The binder covers a largely helical patch of mitogen-activated protein kinase kinase kinase 4, where exposed aromatic and methionine side chains lie beside a few polar ones. It is a minibinder of 76 residues that meets this surface mainly with the face of a β-sheet. Nothing here has been assayed, and every structure and every effect on binding is a model's prediction.

Target sequence: MLLFLVAYMAPEVFTRNMTEGHGRAADIWSVGCVVVEMASGERPWHQYDSNYQIMFKVGMGQSPDPPDDMIDEGLDFLELCFKHDPKDRATARELLTHNFVKVGDDLM

Starting binder sequence: EKTIRARITLDGETREYTAKILLPLPEVRIFGAKIDPNDPDDYAVIEIKSDGTASAIRFKKGEPPREIRVEILAEN

Predicted structure:
Amino acid sequence: MLLFLVAYMAPEVFTRNMTEGHGRAADIWSVGCVVVEMASGERPWHQYDSNYQIMFKVGMGQSPDPPDDMIDEGLDFLELCFKHDPKDRATARELLTHNFVKVGDDLM
Amino acid sequence: EKTIRARITLDGETREYTAKILLPLPEVRIFGAKIDPNDPDDYAVIEIKSDGTASAIRFKKGEPPREIRVEILAEN
């Protein structure tokens, strides 16, 4: 059901006329959502029971809350994932070399 | 960015609001309007179906979602 995927959808996916919204930048937003979920143990936007609430928050310029204890490298990584303008959002190549990925490897 | 103007009745009072597009699907368009501009958790979501019927739900922190009366005045 499409409604279960709303929590991971980039803002441009909602607001485009369905002809532009699914580029690689939208996947990067979803990566940020997965990172939030892995780090916190909660789904992105878990405080909201309705997809309408998520649509509203994303439409007003918000992104999922980072986990309470996230280190600075992780906060920076998430900021790059959650740029609302897809042109400003980091590419997969840039994220693969990000310090947060290196810190994560050290924690293993 | 696409908006609508809507008349919303809350607790017996009717006011006009501007709502911005959240979901522009052909079968259903969904708009969002701030109710209290100083409270990010007080807002309405307005659904307009392809047959022109409109419905709205108010979300407010600490209260269950409530269906509310809405009238669409204009679309930008």

In the starting complex, the binder's second strand runs past the target's Phe14, Thr15, Met18, Met55 and Phe56, and its Lys20 reaches the target's Gly59 and Met60. The third, fourth and fifth strands gather around the target's Tyr52 and Gln53, while a binder loop holds the target's Lys57. Each round makes one or more replacements in the incumbent, the best design so far, and is judged against it.

Round 1 introduces K34Y into the binder, which raises its predicted affinity for the target. Lys34, on the third strand, only grazes the target's Phe56 and Met60, whereas Tyr34 packs against both. The binder's Val45 also gains contact with Phe56. A broad ring probably suits these nonpolar side chains better than a flexible, charged lysine does. The variant becomes the incumbent.

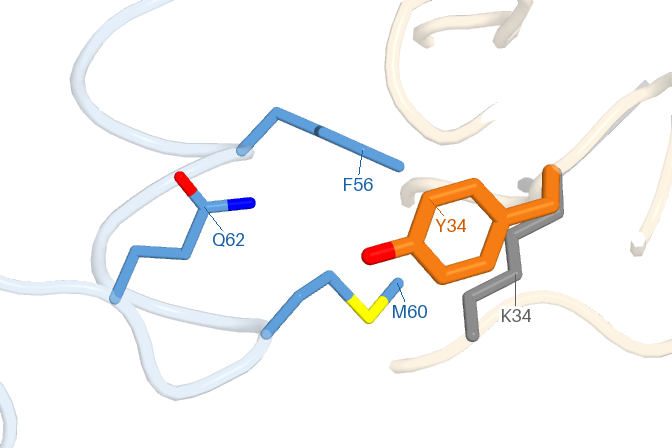
K34Y beside the target's Phe56, Met60 and Gln62, with the old side chain in gray, the new one in orange and target residues in blue. These views use one predicted model apiece and draw its polar contacts as dashes; only those that persist from model to model count as bonds in the text.

In round 2, predicted binding by the L23I, Y34F, F59A variant trails far behind that of the incumbent. In the incumbent, Leu23 rests on the target's Met55, Tyr34 on Phe56 and Met60, and Phe59 on Ser50, Tyr52 and Gln53. The variant cannot be placed on the target with confidence. Losing the ring at position 59 is the largest chemical change, but its effect cannot be separated from the others, and all three are dropped.

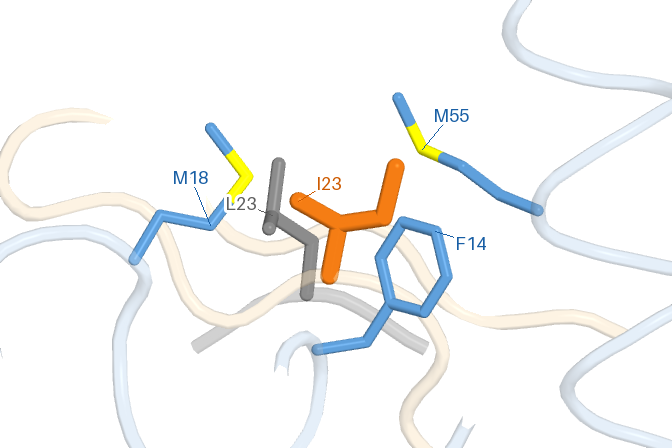
L23I overlaid on the earlier design's pose, near the target's Phe14, Met18 and Met55.

P65S, in round 3, is predicted to be neutral for binding. Position 65 lies in a binder loop, and neither proline nor serine makes lasting contact with the target, which probably explains the indifference. Pro65 stays.

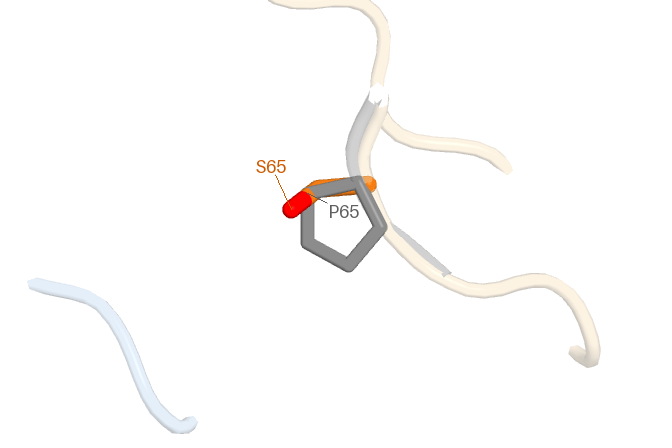
P65S, with no target residue close enough to be drawn.

Round 4 introduces Y43I, which sharply lowers the binder's predicted affinity. Tyr43, on the fourth strand, hydrogen-bonds to the target's Gln53 and packs against Gln53, Phe56 and Lys57. With isoleucine there, no reliable binding arrangement emerges. Isoleucine is shorter and has neither ring nor hydroxyl, so the position appears to need more than hydrophobicity. Tyr43 is retained.

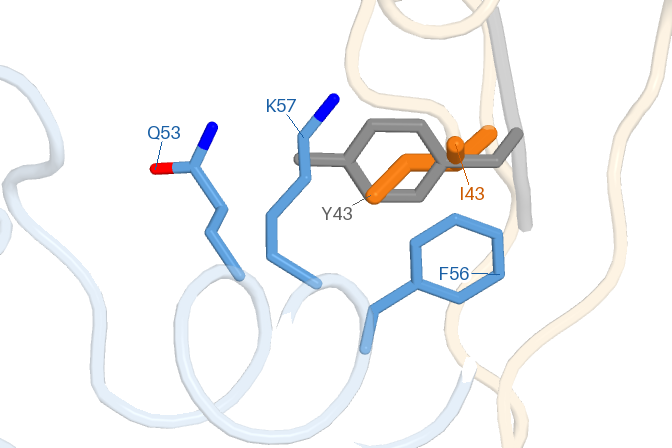
Y43I overlaid on the earlier design's pose, with the target's Gln53, Phe56 and Lys57.

In round 5, modelled binding by the A33Q variant resembles that of the incumbent. Ala33, on the third strand, only brushes the target's Phe56 and Met60, and the longer glutamine does no more. Neighbouring side chains on a strand point to opposite faces, so this one is probably directed away from the patch that Tyr34 covers. The replacement is not kept.

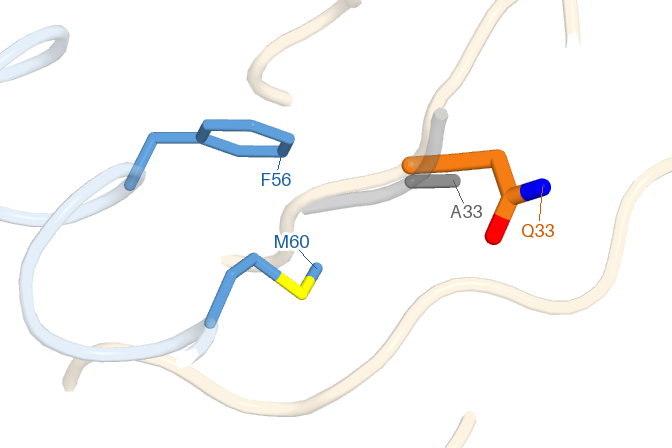
A33Q near the target's Phe56 and Met60.

Round 6 tests Y34D, which is predicted to be strongly unfavorable for binding. The tyrosine that lies on the target's Phe56 and Met60 gives way to a short, negatively charged side chain, and the complex no longer has a dependable pose. A carboxylate is costly to strip of water and would get little back from these nonpolar neighbours, which may account for the loss. The incumbent keeps Tyr34.

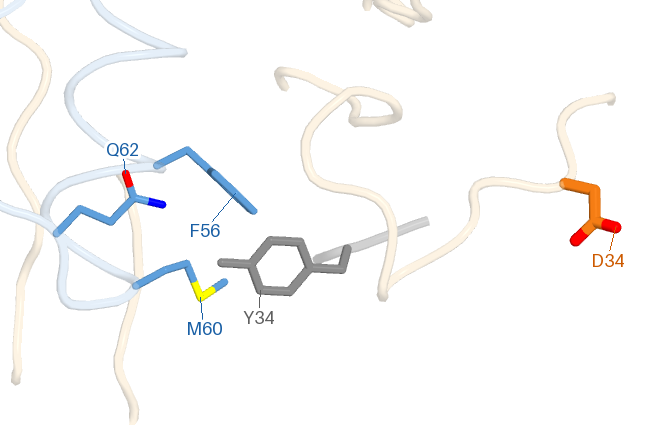
Y34D overlaid on the earlier design's pose, with the target's Phe56, Met60 and Gln62.

Introducing D41E in round 7 leaves the binder's predicted affinity about where it was. Asp41 forms a salt bridge from its loop to the target's Lys57, and Glu41 forms the same bridge. The loop and the flexible lysine can apparently absorb an extra methylene group as long as the charge is preserved. With nothing gained, Asp41 remains.

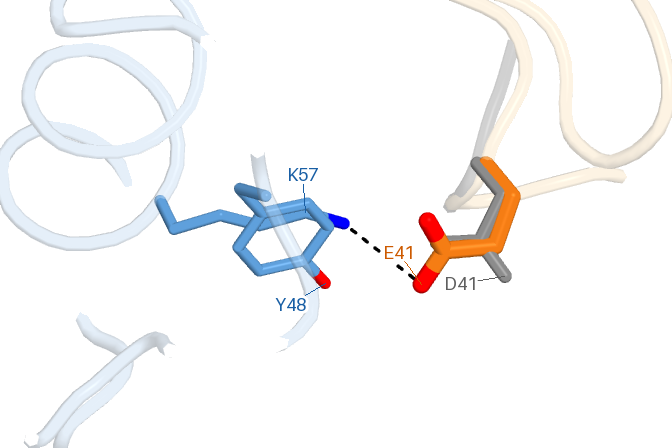
D41E with the target's Tyr48 and Lys57.

In round 8, computed binding by the L22I, L25F, E47H variant falls far short of the incumbent's. The binder's Ile22 packs on the target's Met55 and Phe56 as Leu22 does, and Phe25 packs on Met18, which Leu25 hardly reaches in the incumbent. His47 lies against the target's Tyr52 but lacks the hydrogen bond that Glu47 makes to it. That missing bond is a plausible cause, though the contacts alone do not explain so large a drop and no replacement is isolated. None is carried forward.

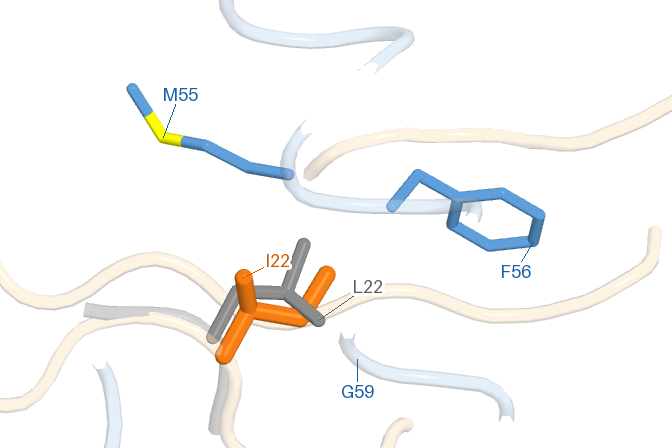
L22I with the target's Met55, Phe56 and Gly59.

Round 9 combines A33P, Y34R and E47L, a set predicted to be highly unfavorable for binding. It removes the binder's ring from the target's Phe56 and Met60 and its hydrogen-bonding glutamate from Tyr52. It also puts proline, which has no backbone amide hydrogen, into a strand. Any of these could contribute to the lack of a credible complex, and the incumbent stands.

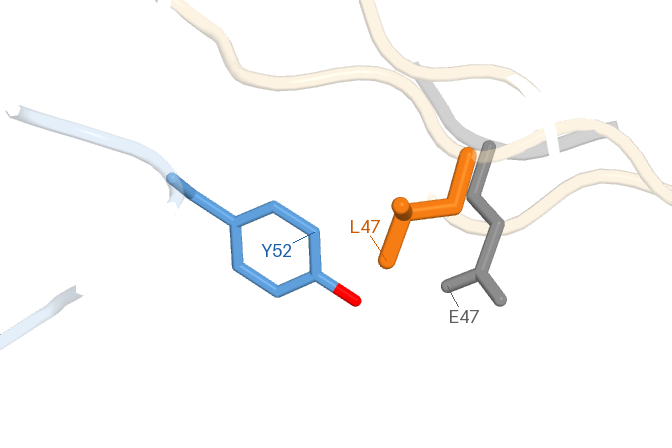
E47L overlaid on the earlier design's pose, beside the target's Tyr52.

In round 10, introducing D41W, Y43W and F59H greatly lowers the binder's expected affinity. The variant finds no convincing position on the target. Tryptophan cannot reproduce the salt bridge from Asp41 to the target's Lys57, and at position 43 it replaces the tyrosine bonded to Gln53 with a bulkier ring. Histidine is smaller and more polar than the Phe59 that covers the target's Ser50, Tyr52 and Gln53. Aromatic rings are evidently not enough in this combination, which is discarded.

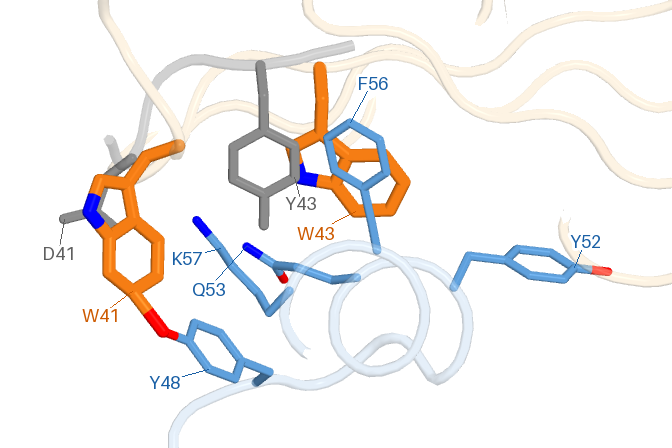
Y43W and D41W with the target's Tyr48, Tyr52, Gln53, Phe56 and Lys57.

Predicted binding by round 11's Y34R, D41L, V45M variant lags well behind that of the incumbent. Its placement is too uncertain for new contacts to be read. Arginine replaces the ring on the target's Phe56 and Met60, leucine removes the charge paired with Lys57, and methionine lengthens the compact Val45 that sits against Tyr52 and Phe56. The blame cannot be divided among them, and none is adopted.

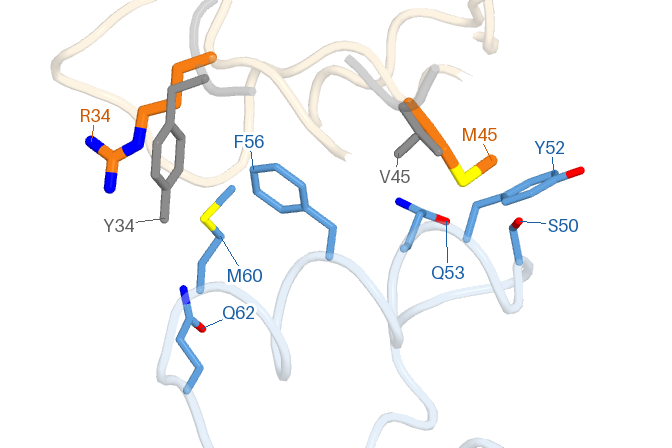
Y34R and V45M overlaid on the earlier design's pose, with the target's Ser50, Tyr52, Gln53, Phe56, Met60 and Gln62.

Round 12 brings K20M, G32Y and F59N, together predicted to be very unfavorable for binding. In the incumbent, Lys20 hydrogen-bonds to the backbone of the target's Gly59 and packs on Met60, while Gly32 just skims Phe56 and Met60. Methionine lacks the lysine's amine, tyrosine may be too large for the glycine's place, and asparagine gives up the ring packed against the target's Tyr52. With no trustworthy pose, these remain possibilities. The incumbent is unchanged.

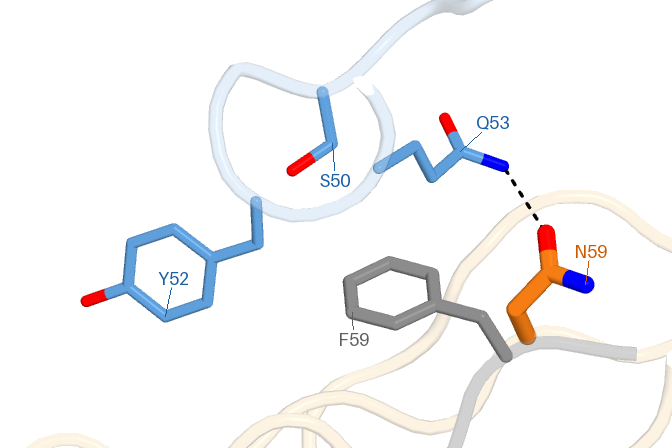
F59N with the target's Ser50, Tyr52 and Gln53.

Introducing L23F, P24N and I30V in round 13 raises the binder's predicted affinity. Phe23 keeps the leucine's contact with the target's Met55 and extends to Phe14. Asn24 packs on the target's Thr15 as Pro24 did, and adds a backbone-to-backbone hydrogen bond with Phe14, plausibly because it has the amide hydrogen that proline lacks. Val30 touches the target's Tyr52 and Met55, where the incumbent's Ile30 packs only on Tyr52.

The binder's Tyr43 loses its packing on Gln53 but keeps the hydrogen bond. The gain belongs to the three replacements as a group, and all pass into the new incumbent.

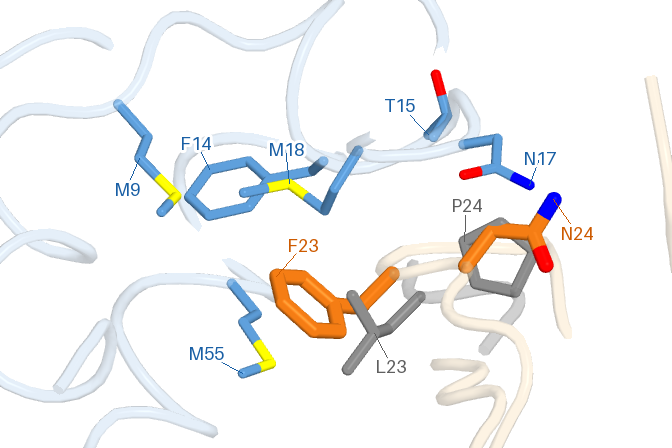
L23F and P24N with the target's Met9, Phe14, Thr15, Asn17, Met18 and Met55.

In round 14, modelled binding by the L25D variant surpasses that of the incumbent. Leu25, on the second strand, has by now no stable contact with the target, whereas Asp25 forms a salt bridge with the target's Arg16. The binder's Asn24 also gains a backbone hydrogen bond to Arg16, and Phe23 reaches the target's Met1. Exchanging an idle hydrophobic group for a complementary charge seems to secure this edge of the interface. The variant takes over as incumbent.

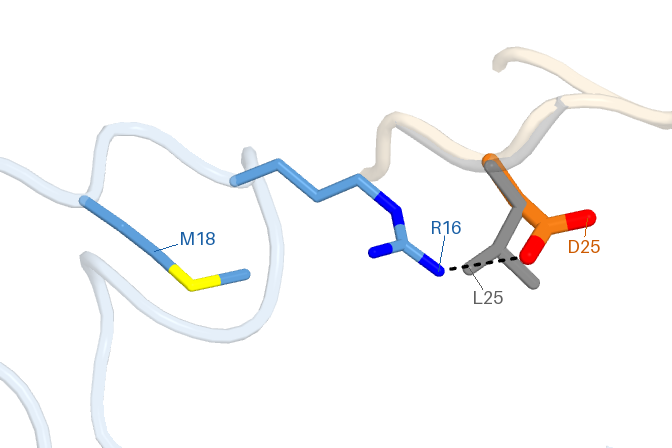
L25D with the target's Arg16 and Met18.

F59T, in round 15, is predicted to be unfavorable for binding. Phe59, on the fifth strand, spreads over the target's Ser50, Tyr52 and Gln53, while threonine makes only glancing contact with Gln53. Elsewhere, the binder's Tyr43 loses its hydrogen bond to Gln53 and its packing on Lys57, and Val30 parts from Met55. The phenyl ring therefore seems to steady neighbouring contacts as well as making its own, and it is kept.

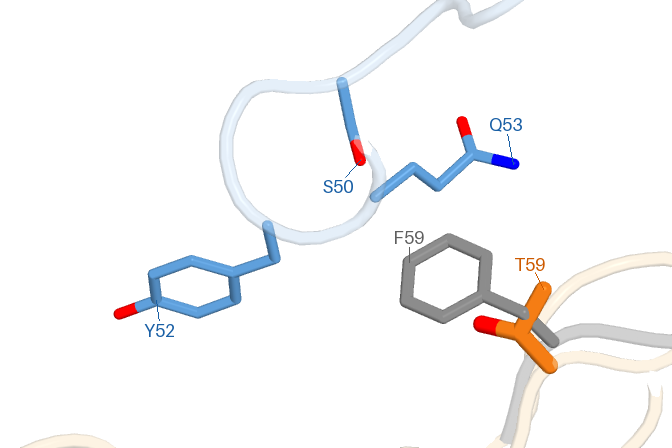
F59T with the target's Ser50, Tyr52 and Gln53.

Round 16 introduces Y43R, I57T and F59Y, which steeply lower the binder's predicted affinity. No well-defined complex results. Arginine would bring a positive charge near the target's Lys57, threonine shrinks the binder's Ile57 where it packs on Tyr52, and tyrosine adds a hydroxyl to the ring at position 59. Round 4 makes the loss of Tyr43 a reasonable suspect, without clearing the other two. The set is left behind.

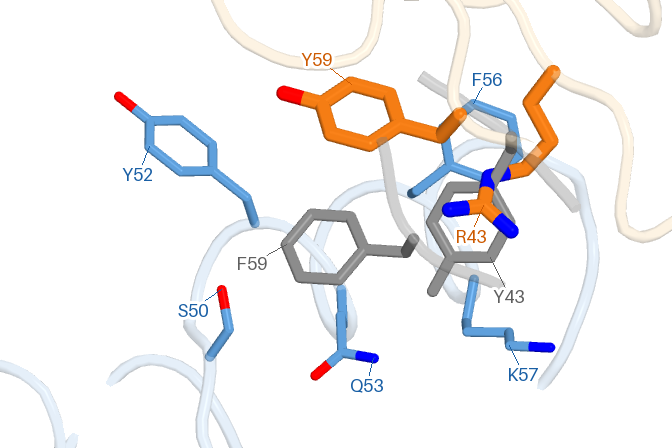
Y43R and F59Y with the target's Ser50, Tyr52, Gln53, Phe56 and Lys57.

In round 17, predicted binding by the Y34N variant is much like that of the incumbent. Asn34 only grazes the target's Phe56, giving up the tyrosine's packing there and on Met60. The binder's Ile21 gains contact with the target's Thr15, while Leu22 loses contact with Gly59.

The contrast with Y34D may mean that a neutral amide is easier to accommodate than a carboxylate. The incumbent has also changed since round 6, however, and its added contacts may make the ring less necessary. Tyr34 stays.

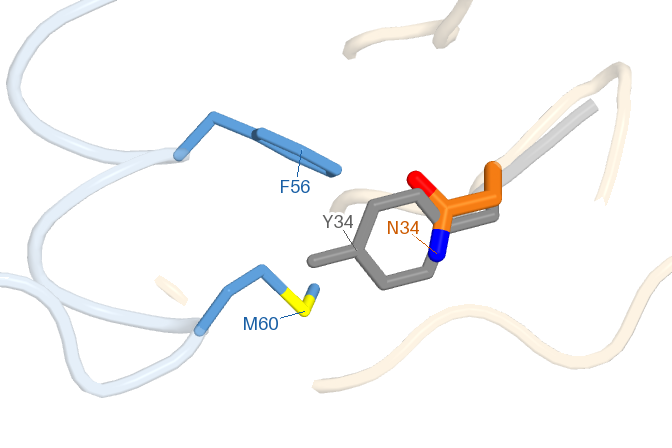
Y34N with the target's Phe56 and Met60.

Round 18 joins A33S, A44G and F59A, which are computed to be strongly unfavorable for binding. Positions 33 and 44 make only faint contact before and after, both with the target's Phe56 and the former also with Met60. Ala59 loses the phenylalanine's hold on Ser50, Tyr52 and Gln53, and the binder shifts on the target. Its Tyr43 lets go of Gln53 and Lys57, and its Phe23 leaves Met1. The resemblance to F59T points toward the missing ring, although glycine may also weaken the fourth strand. The variant is set aside.

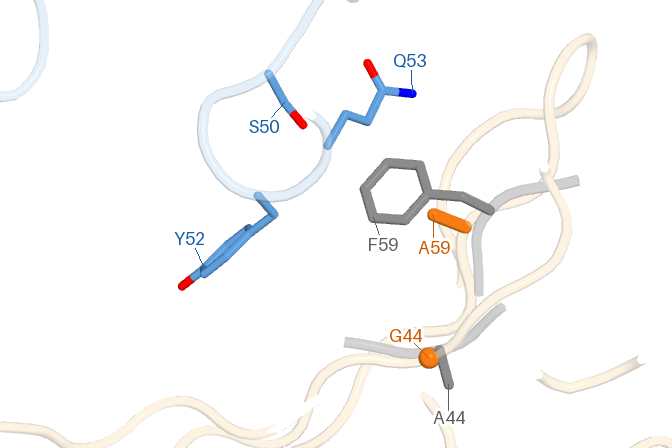
F59A and A44G with the target's Ser50, Tyr52 and Gln53.

Introducing I21V in round 19 keeps the binder's predicted affinity at about the same level. Isoleucine and valine are both β-branched and well suited to a strand, and each only skirts the target's Thr15. The binder's Phe23 loses contact with the target's Met1, which suggests that this contact counts for little. Ile21 is retained.

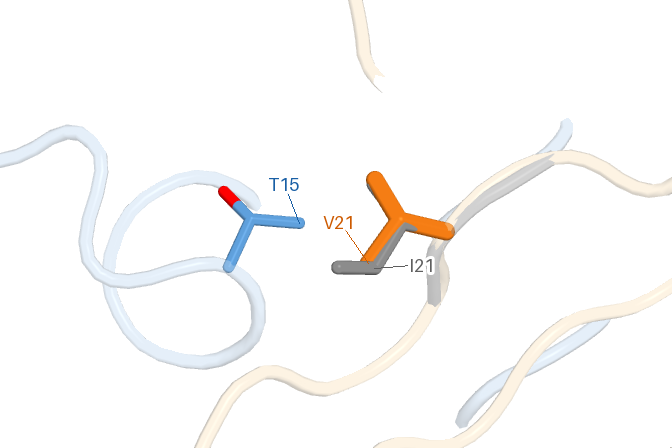
I21V beside the target's Thr15.

The best design overall is the incumbent from round 14, carrying L23F, P24N, L25D, I30V and K34Y. Its interface is modelled with confidence, and it is predicted to bind far better than the starting design.

Final binder sequence: EKTIRARITLDGETREYTAKILFNDPEVRVFGAYIDPNDPDDYAVIEIKSDGTASAIRFKKGEPPREIRVEILAEN

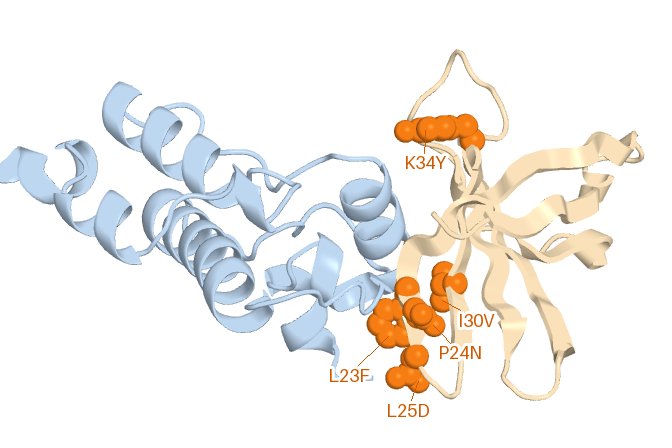
The whole final complex, with the target in pale blue, the binder in pale orange and the side chains that differ from the start as orange spheres.

The predictions favor a binder that covers the target's helical face from Tyr52 to Met60 with well-fitted aromatic and aliphatic side chains. The clearest preferences are for tyrosine at binder position 43, bonded to the target's Gln53 and lying on Phe56 and Lys57, and phenylalanine at 59, over Ser50, Tyr52 and Gln53. Tyrosine at 34 helps cover Phe56 and Met60, although asparagine is tolerated in the final background. The binder's Leu22, Phe23, Val30, Val45 and Ile57 complete the nonpolar surface, with Phe23, Asn24 and Val30 supported only as a group.

Around this core, the favored design matches polar groups to specific partners. It has an acid at 25 for the target's Arg16, either acid at 41 for Lys57, and a non-proline backbone at 24 bonded to Phe14. Lys20 and Glu47 hydrogen-bond to the target's Gly59 backbone and Tyr52, respectively, though neither is tested alone. The predictions argue against trading the rings at 43 and 59 for small or aliphatic side chains, placing aspartate at 34, or replacing several established contacts at once. The single replacements tried at positions 21, 33 and 65 make little predicted difference.